# Shaping a minibinder against a Bacteroidota DNA repair protein

The target, a DNA repair protein from Bacteroidota or possibly one domain of it: METIENIAEIELVYKPAISNKPVVASSSDAYLILKEHYNLNTIALQESFVVLYLNQFNRVIGLNKMTVGGITGTIVDLRILFATALKAAATGIIISHNHPSGNPKPSVIDLKITGQIKEAGKLFDIKLLDHLIIAPDDKYTSMADNGDL

The starting design, a 94-residue minibinder: SDDIKKKIAKVMRKILKFLKKYVKNKKNKKKIKKYLKKLIKIIKKKDYKEGLKRLLKIAIKFLKRLKDNGDIDPEEINILINVIEVALDILEDD

A model of the two together, with the target as the first chain:
């Protein structure tokens, strides 16, 4: 039963031991964690949306994975994202997705969704730290690094 | 929990103060001030949840009407509505 559940699924709250959780100091740190959650066999076939939840020390305290079946900054995506962040007591988030085409360049829709998440985050005191676009071949784009955040 | 109550109240104070600053219509400003006072009263009560849910729903309806005023960008109002809907979802789960 993967169709409906994958669209609205809250995957996992990552259960970190605070001393053992990875610290994210750069986009490459985030990429190394995120890439393990993209299936190389499906990365060219379907979009996935993966969120890292961070504490005030930039340690990863949780992760949410969503299969994108028409989820592009909808109320449902925003609601899942921030409800999870608030329940996890996150103070920062890093979002990511892939393009089935393999093109890592942000679209106009990607920029709009990023802005909406950033503005909603300000109201919750949750900082959007980055948006990574994941490509095959160990490549990615960081919107923060490129000044698109 | 008490932490969730405090976070939702803080979000609502931010939204209502933003609206008070940018809404020009005096009748609507008076409503915003009324909602701020109501929020303060609601969060002091032990049985605050139902009152807070009702205030959040009233705020959504008020925001939808404000889209027609031109005082605030409709896209910004949609973000505020989405944030309030997150708060409602959390209260219903709690």
């Amino acid at each position: 039963m993967e169709t409906i559940e994958n669209i609205a699924e809250i995957e996992l709250v990552y259960k970190p031991a605070i001393s053992n959780k990875p610290v994210v100091a750069s986009s490459s740190d985030a990429y190394l964690i995120l890439k393990e959650h993209y299936n190389l066999n499906t990365i060219a076939l379907q979009e996935s949306f993966v969120v890292l939840y961070l504490n005030q020390f930039n340690r990863v305290i949780g992760l949410n994975k969503m299969t994108v079946g028409g989820i592009t900054g909808t109320i449902v995506d925003l609601r899942i994202l921030f409800a999870t962040a608030l329940k996890a007591a996150a103070t920062g988030i890093i979002i990511s997705h892939n393009h089935p085409s393999g093109n890592p360049k942000p679209s106009v829709i990607d920029l709009k969704i990023t802005g909406q998440i950033k503005e909603a985050g300000k109201l919750f005191d949750i900082k959007l730290l980055d948006h990574l676009i994941i490509a095959p071949d160990d490549k990615y784009t960081s919107m923060a690094d490129n000044g698109d955040l | 929990s008490d932490d969730i109550k405090k976070k939702i109240a803080k979000v609502m104070r931010k939204i209502l103060k933003f609206l008070k600053k940018y809404v020009k219509n005096k009748k609507n400003k008076k409503k915003i001030k009324k909602y701020l006072k109501k929020l303060i009263k609601i969060i002091k009560k032990k049985d605050y949840k139902e009152g807070l849910k009702r205030l959040l729903k009233i705020a959504i309806k008020f925001l939808k009407r404000l889209k027609d005023n031109g005082d605030i960008d409709p896209e910004e109002i949609n973000i505020l509505i989405n944030v309030i809907e997150v708060a409602l979802d959390i209260l219903e789960d709690d």

The site is mostly helical. The target's Leu78, Phe82, Ala83, Leu86, Ala120, Leu123 and Phe124 form a nonpolar surface, accompanied by the charged Arg79, Lys87, Glu119, Lys122 and, in a loop, Asp125. The binder meets this surface with its first and fourth helices.

All structures and binding effects described here come from computation, and none has been measured. Each design is built from and compared with the reference, the best design up to that point. Mutated residues always belong to the binder.

## 1. Positions 7 and 11

With tyrosine in place of Lys7 and methionine in place of Val11, predicted binding is far weaker. In the starting design, these helix 1 residues graze the target's Leu86 and rest against its Phe124, respectively. The variant has no reliable docking arrangement. The larger side chains may crowd the surface, but neither can be blamed individually.

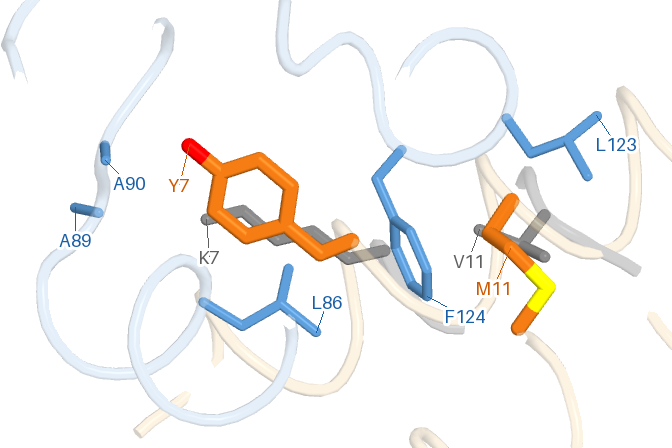
Tyrosine at 7 and methionine at 11 near the target's Leu86, Leu123 and Phe124, with old side chains gray, new ones orange and target residues blue. These views use one predicted model apiece and draw its polar contacts as dashes; the text goes by what most predictions agree on, which may be fewer bonds.

## 2. Position 80

Methionine in place of Leu80 leaves predicted binding about the same. The leucine, in helix 4, only brushes the target's Leu123, and methionine makes no persistent contact. Elsewhere, the binder's Glu75 gains a hydrogen bond to the target's Gln116, and its Glu76 no longer lies close to the like-charged target Glu119. These shifts bring no clear benefit, so the reference stands.

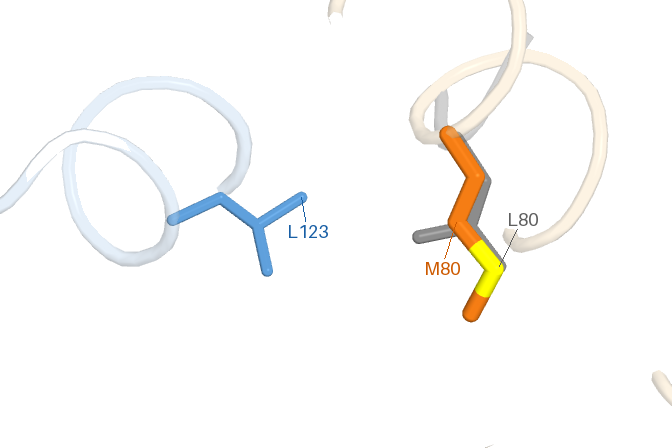
Methionine in place of Leu80, shown with the target's Leu123.

## 3. Positions 11 and 87

Threonine in place of Val11, with methionine in place of Ala87, is predicted to boost binding greatly. Threonine resembles valine in shape but carries a hydroxyl. It keeps the contact with the target's Phe124, adds packing against Leu123 and hydrogen-bonds to that leucine's backbone. In helix 4, methionine reaches Phe124, where alanine had no lasting contact.

Salt bridges also form from the binder's Glu75 and Glu85 to the target's Lys112 and Arg79, respectively. A closer fit around the target's Phe124 plausibly explains the gain, though the mutations' shares are unknown. Both are carried forward in the new reference.

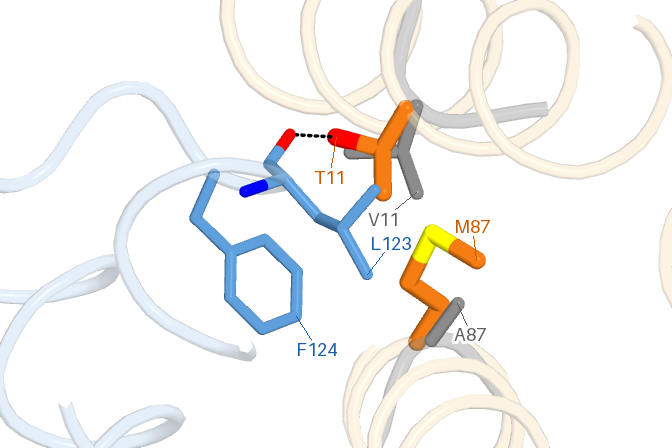
Threonine at 11 and methionine at 87 beside the target's Leu123 and Phe124.

## 4. Position 86

The design with alanine in place of Val86 ranks far lower. Valine projects from helix 4 among the target's Arg79, Phe82, Ala83 and Phe124, and with alanine the complex cannot be modelled with confidence. Removing two methyl groups probably leaves a gap in the middle of the nonpolar interface.

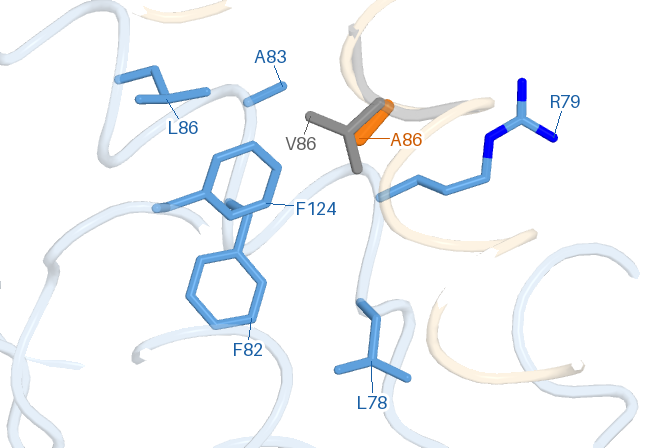
Alanine in place of Val86, laid onto the reference pose near the target's Arg79, Phe82, Ala83 and Phe124.

## 5. Positions 4 and 89

Tyrosine in place of Ile4 and glutamate in place of Asp89 are together predicted to diminish binding sharply. Tyrosine, like isoleucine, only skims the target's Leu86. Glutamate keeps aspartate's charge but is one carbon longer, and it lies against the target's Arg79 without the former salt bridge. The bridges from the binder's Glu75 and Glu85 also disappear. Charge pairing evidently depends on geometry, but which mutation causes the decline is unresolved.

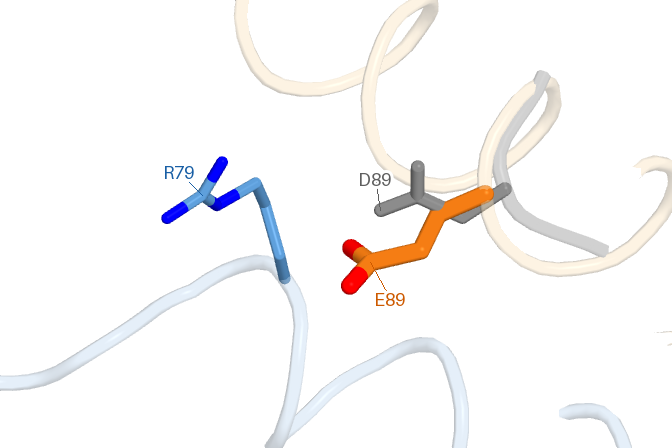
Glutamate in place of Asp89 beside the target's Arg79.

## 6. Positions 7 and 85

Predicted binding is much weaker with serine in place of Lys7 and glutamine in place of Glu85. In the reference, Lys7 hydrogen-bonds to the backbone of the target's Phe124, whereas the short serine makes no regular contact. Neutral glutamine still lies against the target's Arg79 but cannot form a salt bridge. This design alone cannot separate the two losses.

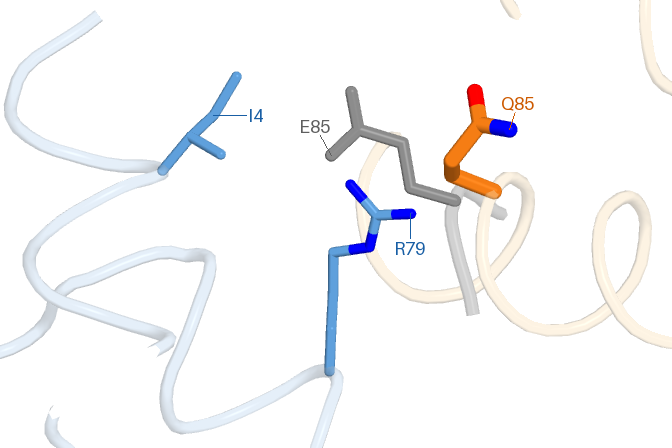
Glutamine in place of Glu85, shown with the target's Ile4 and Arg79.

## 7. Positions 7 and 14

With arginine in place of Lys7 and tryptophan in place of Lys14, the design ranks far lower. No dependable pose emerges. Lys14, in helix 1, normally hydrogen-bonds to the backbone of the target's Lys122, packs against Leu123 and pairs with Asp125. Tryptophan lacks the charge for that pairing, while arginine may not reproduce the backbone hydrogen bond of Lys7. Either could contribute.

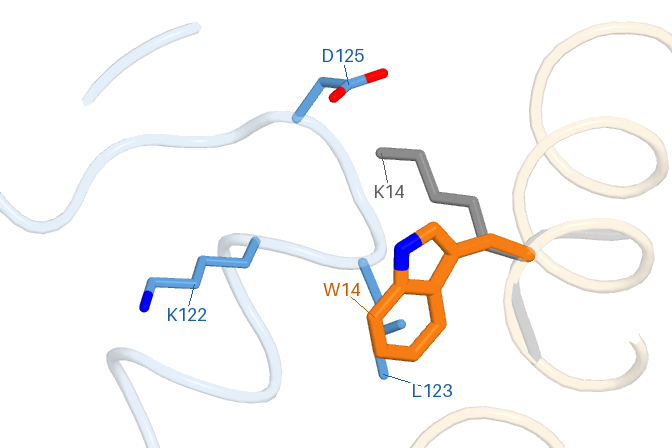
Tryptophan in place of Lys14, overlaid on the reference pose with the target's Lys122, Leu123 and Asp125.

## 8. Positions 59 and 85

Methionine in place of Ala59, with alanine in place of Glu85, leaves the ranking essentially unchanged. Position 59, in helix 3, has no consistent target contact with either side chain. Alanine at 85 still touches the target's Arg79 but gives up the salt bridge, suggesting that this bridge is dispensable. Neither mutation is kept.

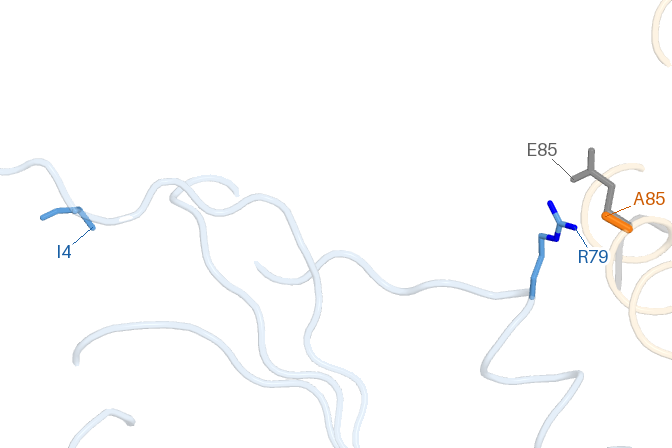
Alanine in place of Glu85, shown with the target's Ile4 and Arg79.

## 9. Position 80

Tryptophan in place of Leu80 is predicted to diminish binding greatly. The large ring packs against the target's Leu123, which leucine scarcely reaches, so the contacts do not explain the result. One possibility is that its bulk disturbs the packing of the binder's own helices.

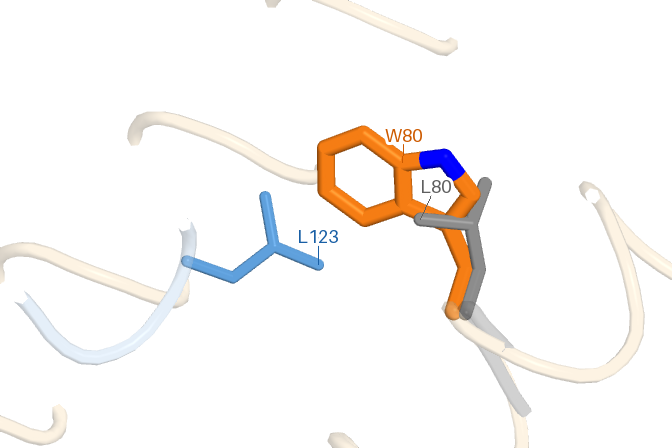
Tryptophan in place of Leu80 beside the target's Leu123.

## 10. Positions 14 and 15

Phenylalanine in place of both Lys14 and Ile15 makes predicted binding far weaker. Both original residues lie against the target's Leu123, and the variant's placement is uncertain. Aromatic rings might seem to suit a leucine neighbor, but phenylalanine cannot replace the lysine's salt bridge to the target's Asp125 or offer a side-chain hydrogen bond. Crowding at 15 could also contribute.

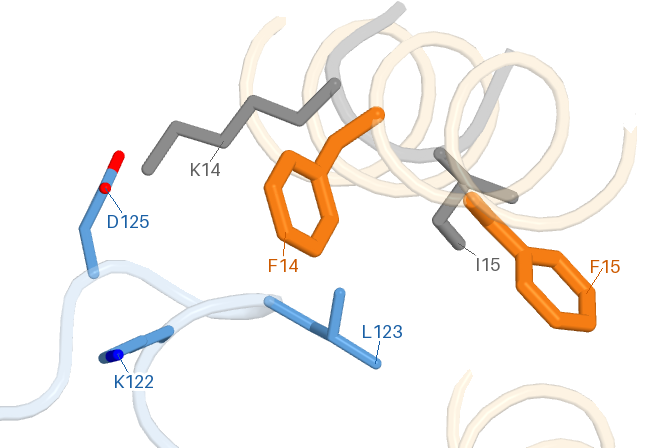
Phenylalanines at 14 and 15 near the target's Lys122, Leu123 and Asp125.

## 11. Positions 14 and 85

The design with phenylalanine in place of Lys14 and arginine in place of Glu85 ranks much lower. It yields no trustworthy complex. Lys14's polar interactions are again forfeited, and a positive charge replaces a negative one beside the target's Arg79, inviting repulsion. The repeated declines with aromatic residues at 14 suggest that lysine matters, although each involves a second mutation.

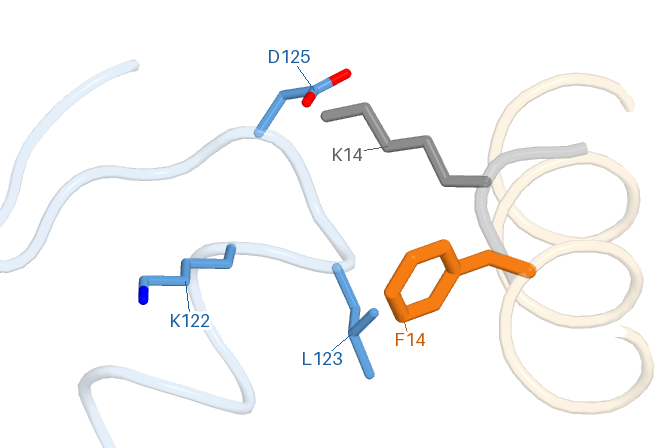
Phenylalanine in place of Lys14, shown with the target's Lys122, Leu123 and Asp125.

## 12. Position 85

With glutamine in place of Glu85 as the only mutation, predicted binding hardly changes. Contact with the target's Arg79 persists without the salt bridge, and the reference is retained. This result clarifies design 6: since glutamine alone is tolerated, that large decline probably comes from serine at 7 and the loss of the lysine's hydrogen bond to the target backbone.

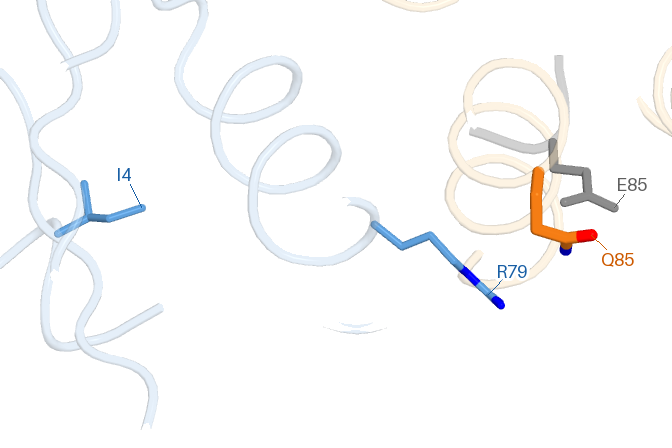
The lone change from Glu85 to glutamine, with the target's Ile4 and Arg79.

## 13. Positions 15 and 75

Tryptophan in place of Ile15, with aspartate in place of Glu75, is predicted to diminish binding severely. In the reference, Ile15 contacts the target's Leu123 and Glu75 pairs with its Lys112, but the variant cannot be positioned reliably. Tryptophan may be too bulky, or aspartate too short for the salt bridge.

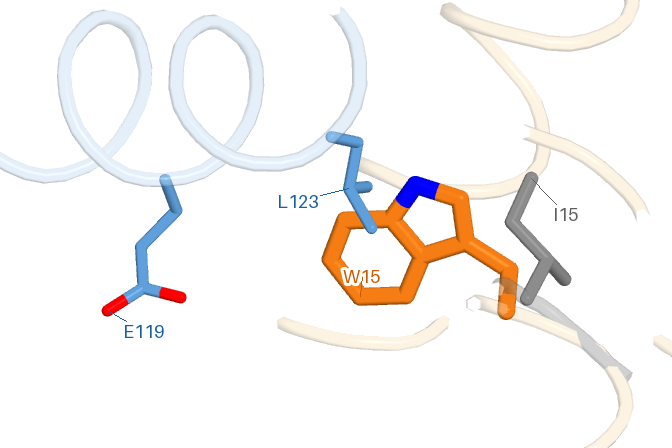
Tryptophan in place of Ile15, superimposed on the reference pose near the target's Glu119 and Leu123.

## 14. Position 90

With valine in place of Ile90, predicted binding is stronger. This helix 4 residue loses one carbon yet still packs against the target's Ala83 and Leu86. Elsewhere, the binder's Ile15 loses contact with the target's Leu123, and its Ile79 with the target's Gln116. The contacts offer no clear explanation, though a smaller side chain may let the helix settle more comfortably. This design becomes the reference.

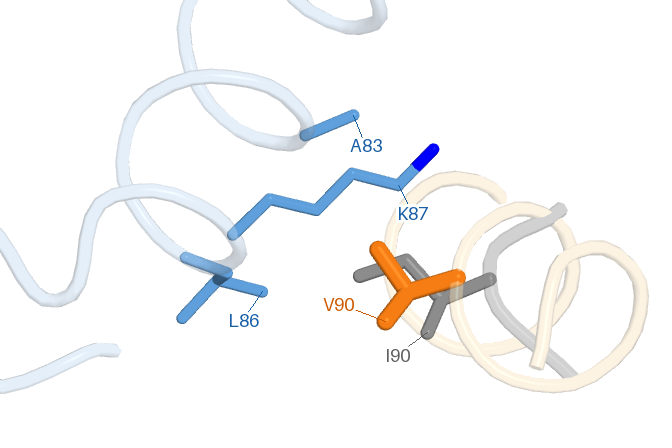
Valine in place of Ile90 beside the target's Ala83, Leu86 and Lys87.

## 15. Position 89

The design with tyrosine in place of Asp89 ranks about level with the reference. The salt bridge to the target's Arg79 gives way to packing against its Ala83, which may compensate. The mutation is not kept, but it suggests that losing this bridge is not enough to explain the decline in design 5.

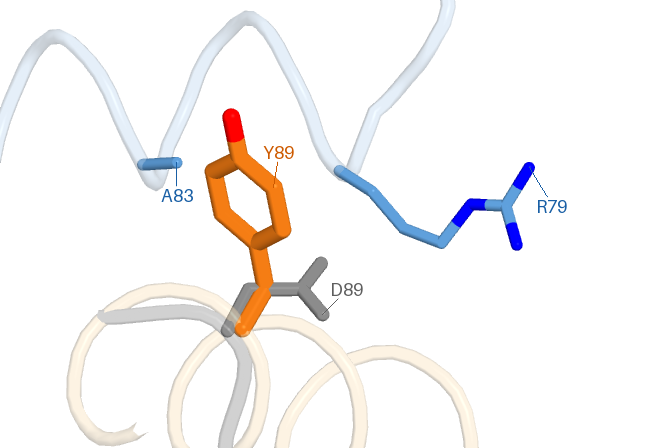
Tyrosine in place of Asp89 near the target's Arg79 and Ala83.

## 16. Position 80

Glutamate in place of Leu80 makes predicted binding much weaker. Both side chains make only glancing contact with the target's Leu123. The binder's Ile15 regains contact with that leucine, and its Glu76 is no longer near the target's Glu119, so the contacts do not account for the decline. Together with the methionine and tryptophan results, this suggests a nonpolar space that accepts neither charge nor great bulk.

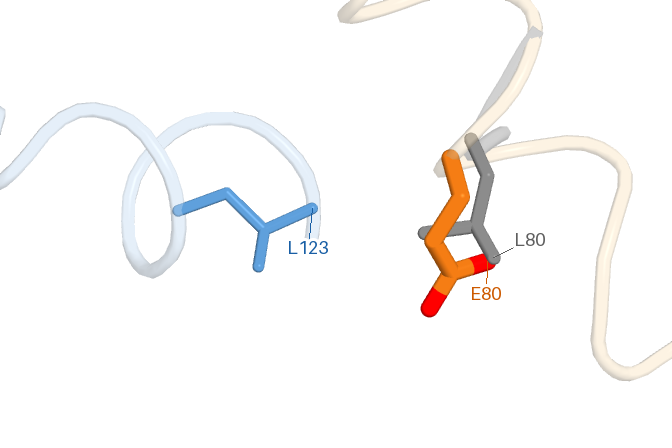
Glutamate in place of Leu80, shown with the target's Leu123.

## The final design

Design 14 is the best overall, combining threonine in place of Val11, methionine in place of Ala87 and valine in place of Ile90. Its interface is modelled with confidence, and its predicted binding is far stronger than that of the starting design.

Its sequence: SDDIKKKIAKTMRKILKFLKKYVKNKKNKKKIKKYLKKLIKIIKKKDYKEGLKRLLKIAIKFLKRLKDNGDIDPEEINILINVIEVMLDVLEDD

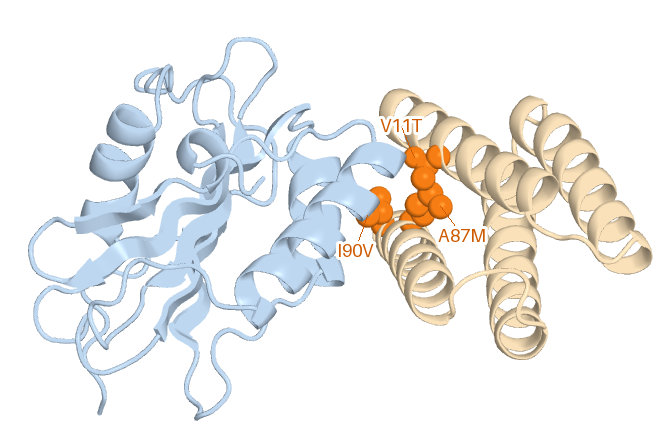
The final complex, with the target pale blue, the binder pale orange and side chains that differ from the start as orange spheres.

## What this target wants from a binder

The predictions favor closely fitted nonpolar side chains on the binder's helix 4. Val86 sits against the target's Phe82 and Phe124, and valine outranks isoleucine at 90, beside the target's Ala83 and Leu86. The binder's Met87, favored together with Thr11, also reaches Phe124. Its Ile79 and Val83 extend the packing but are untested.

On helix 1, the predictions favor side chains that both pack and donate hydrogen bonds. Lys7, Thr11 and Lys14 engage the target backbone at Phe124, Leu123 and Lys122, respectively, while the binder's Lys10 and Lys14 pair with the target's Asp125. The salt bridges to the target's Arg79 appear individually replaceable, since glutamine at 85 or tyrosine at 89 makes little predicted difference.

The predictions argue against shrinking the binder's Val86 or Lys7, and against a large ring or a negative charge at 80. Aromatic residues at 14 and 15 also appear unfavorable, although that evidence comes only from paired mutations.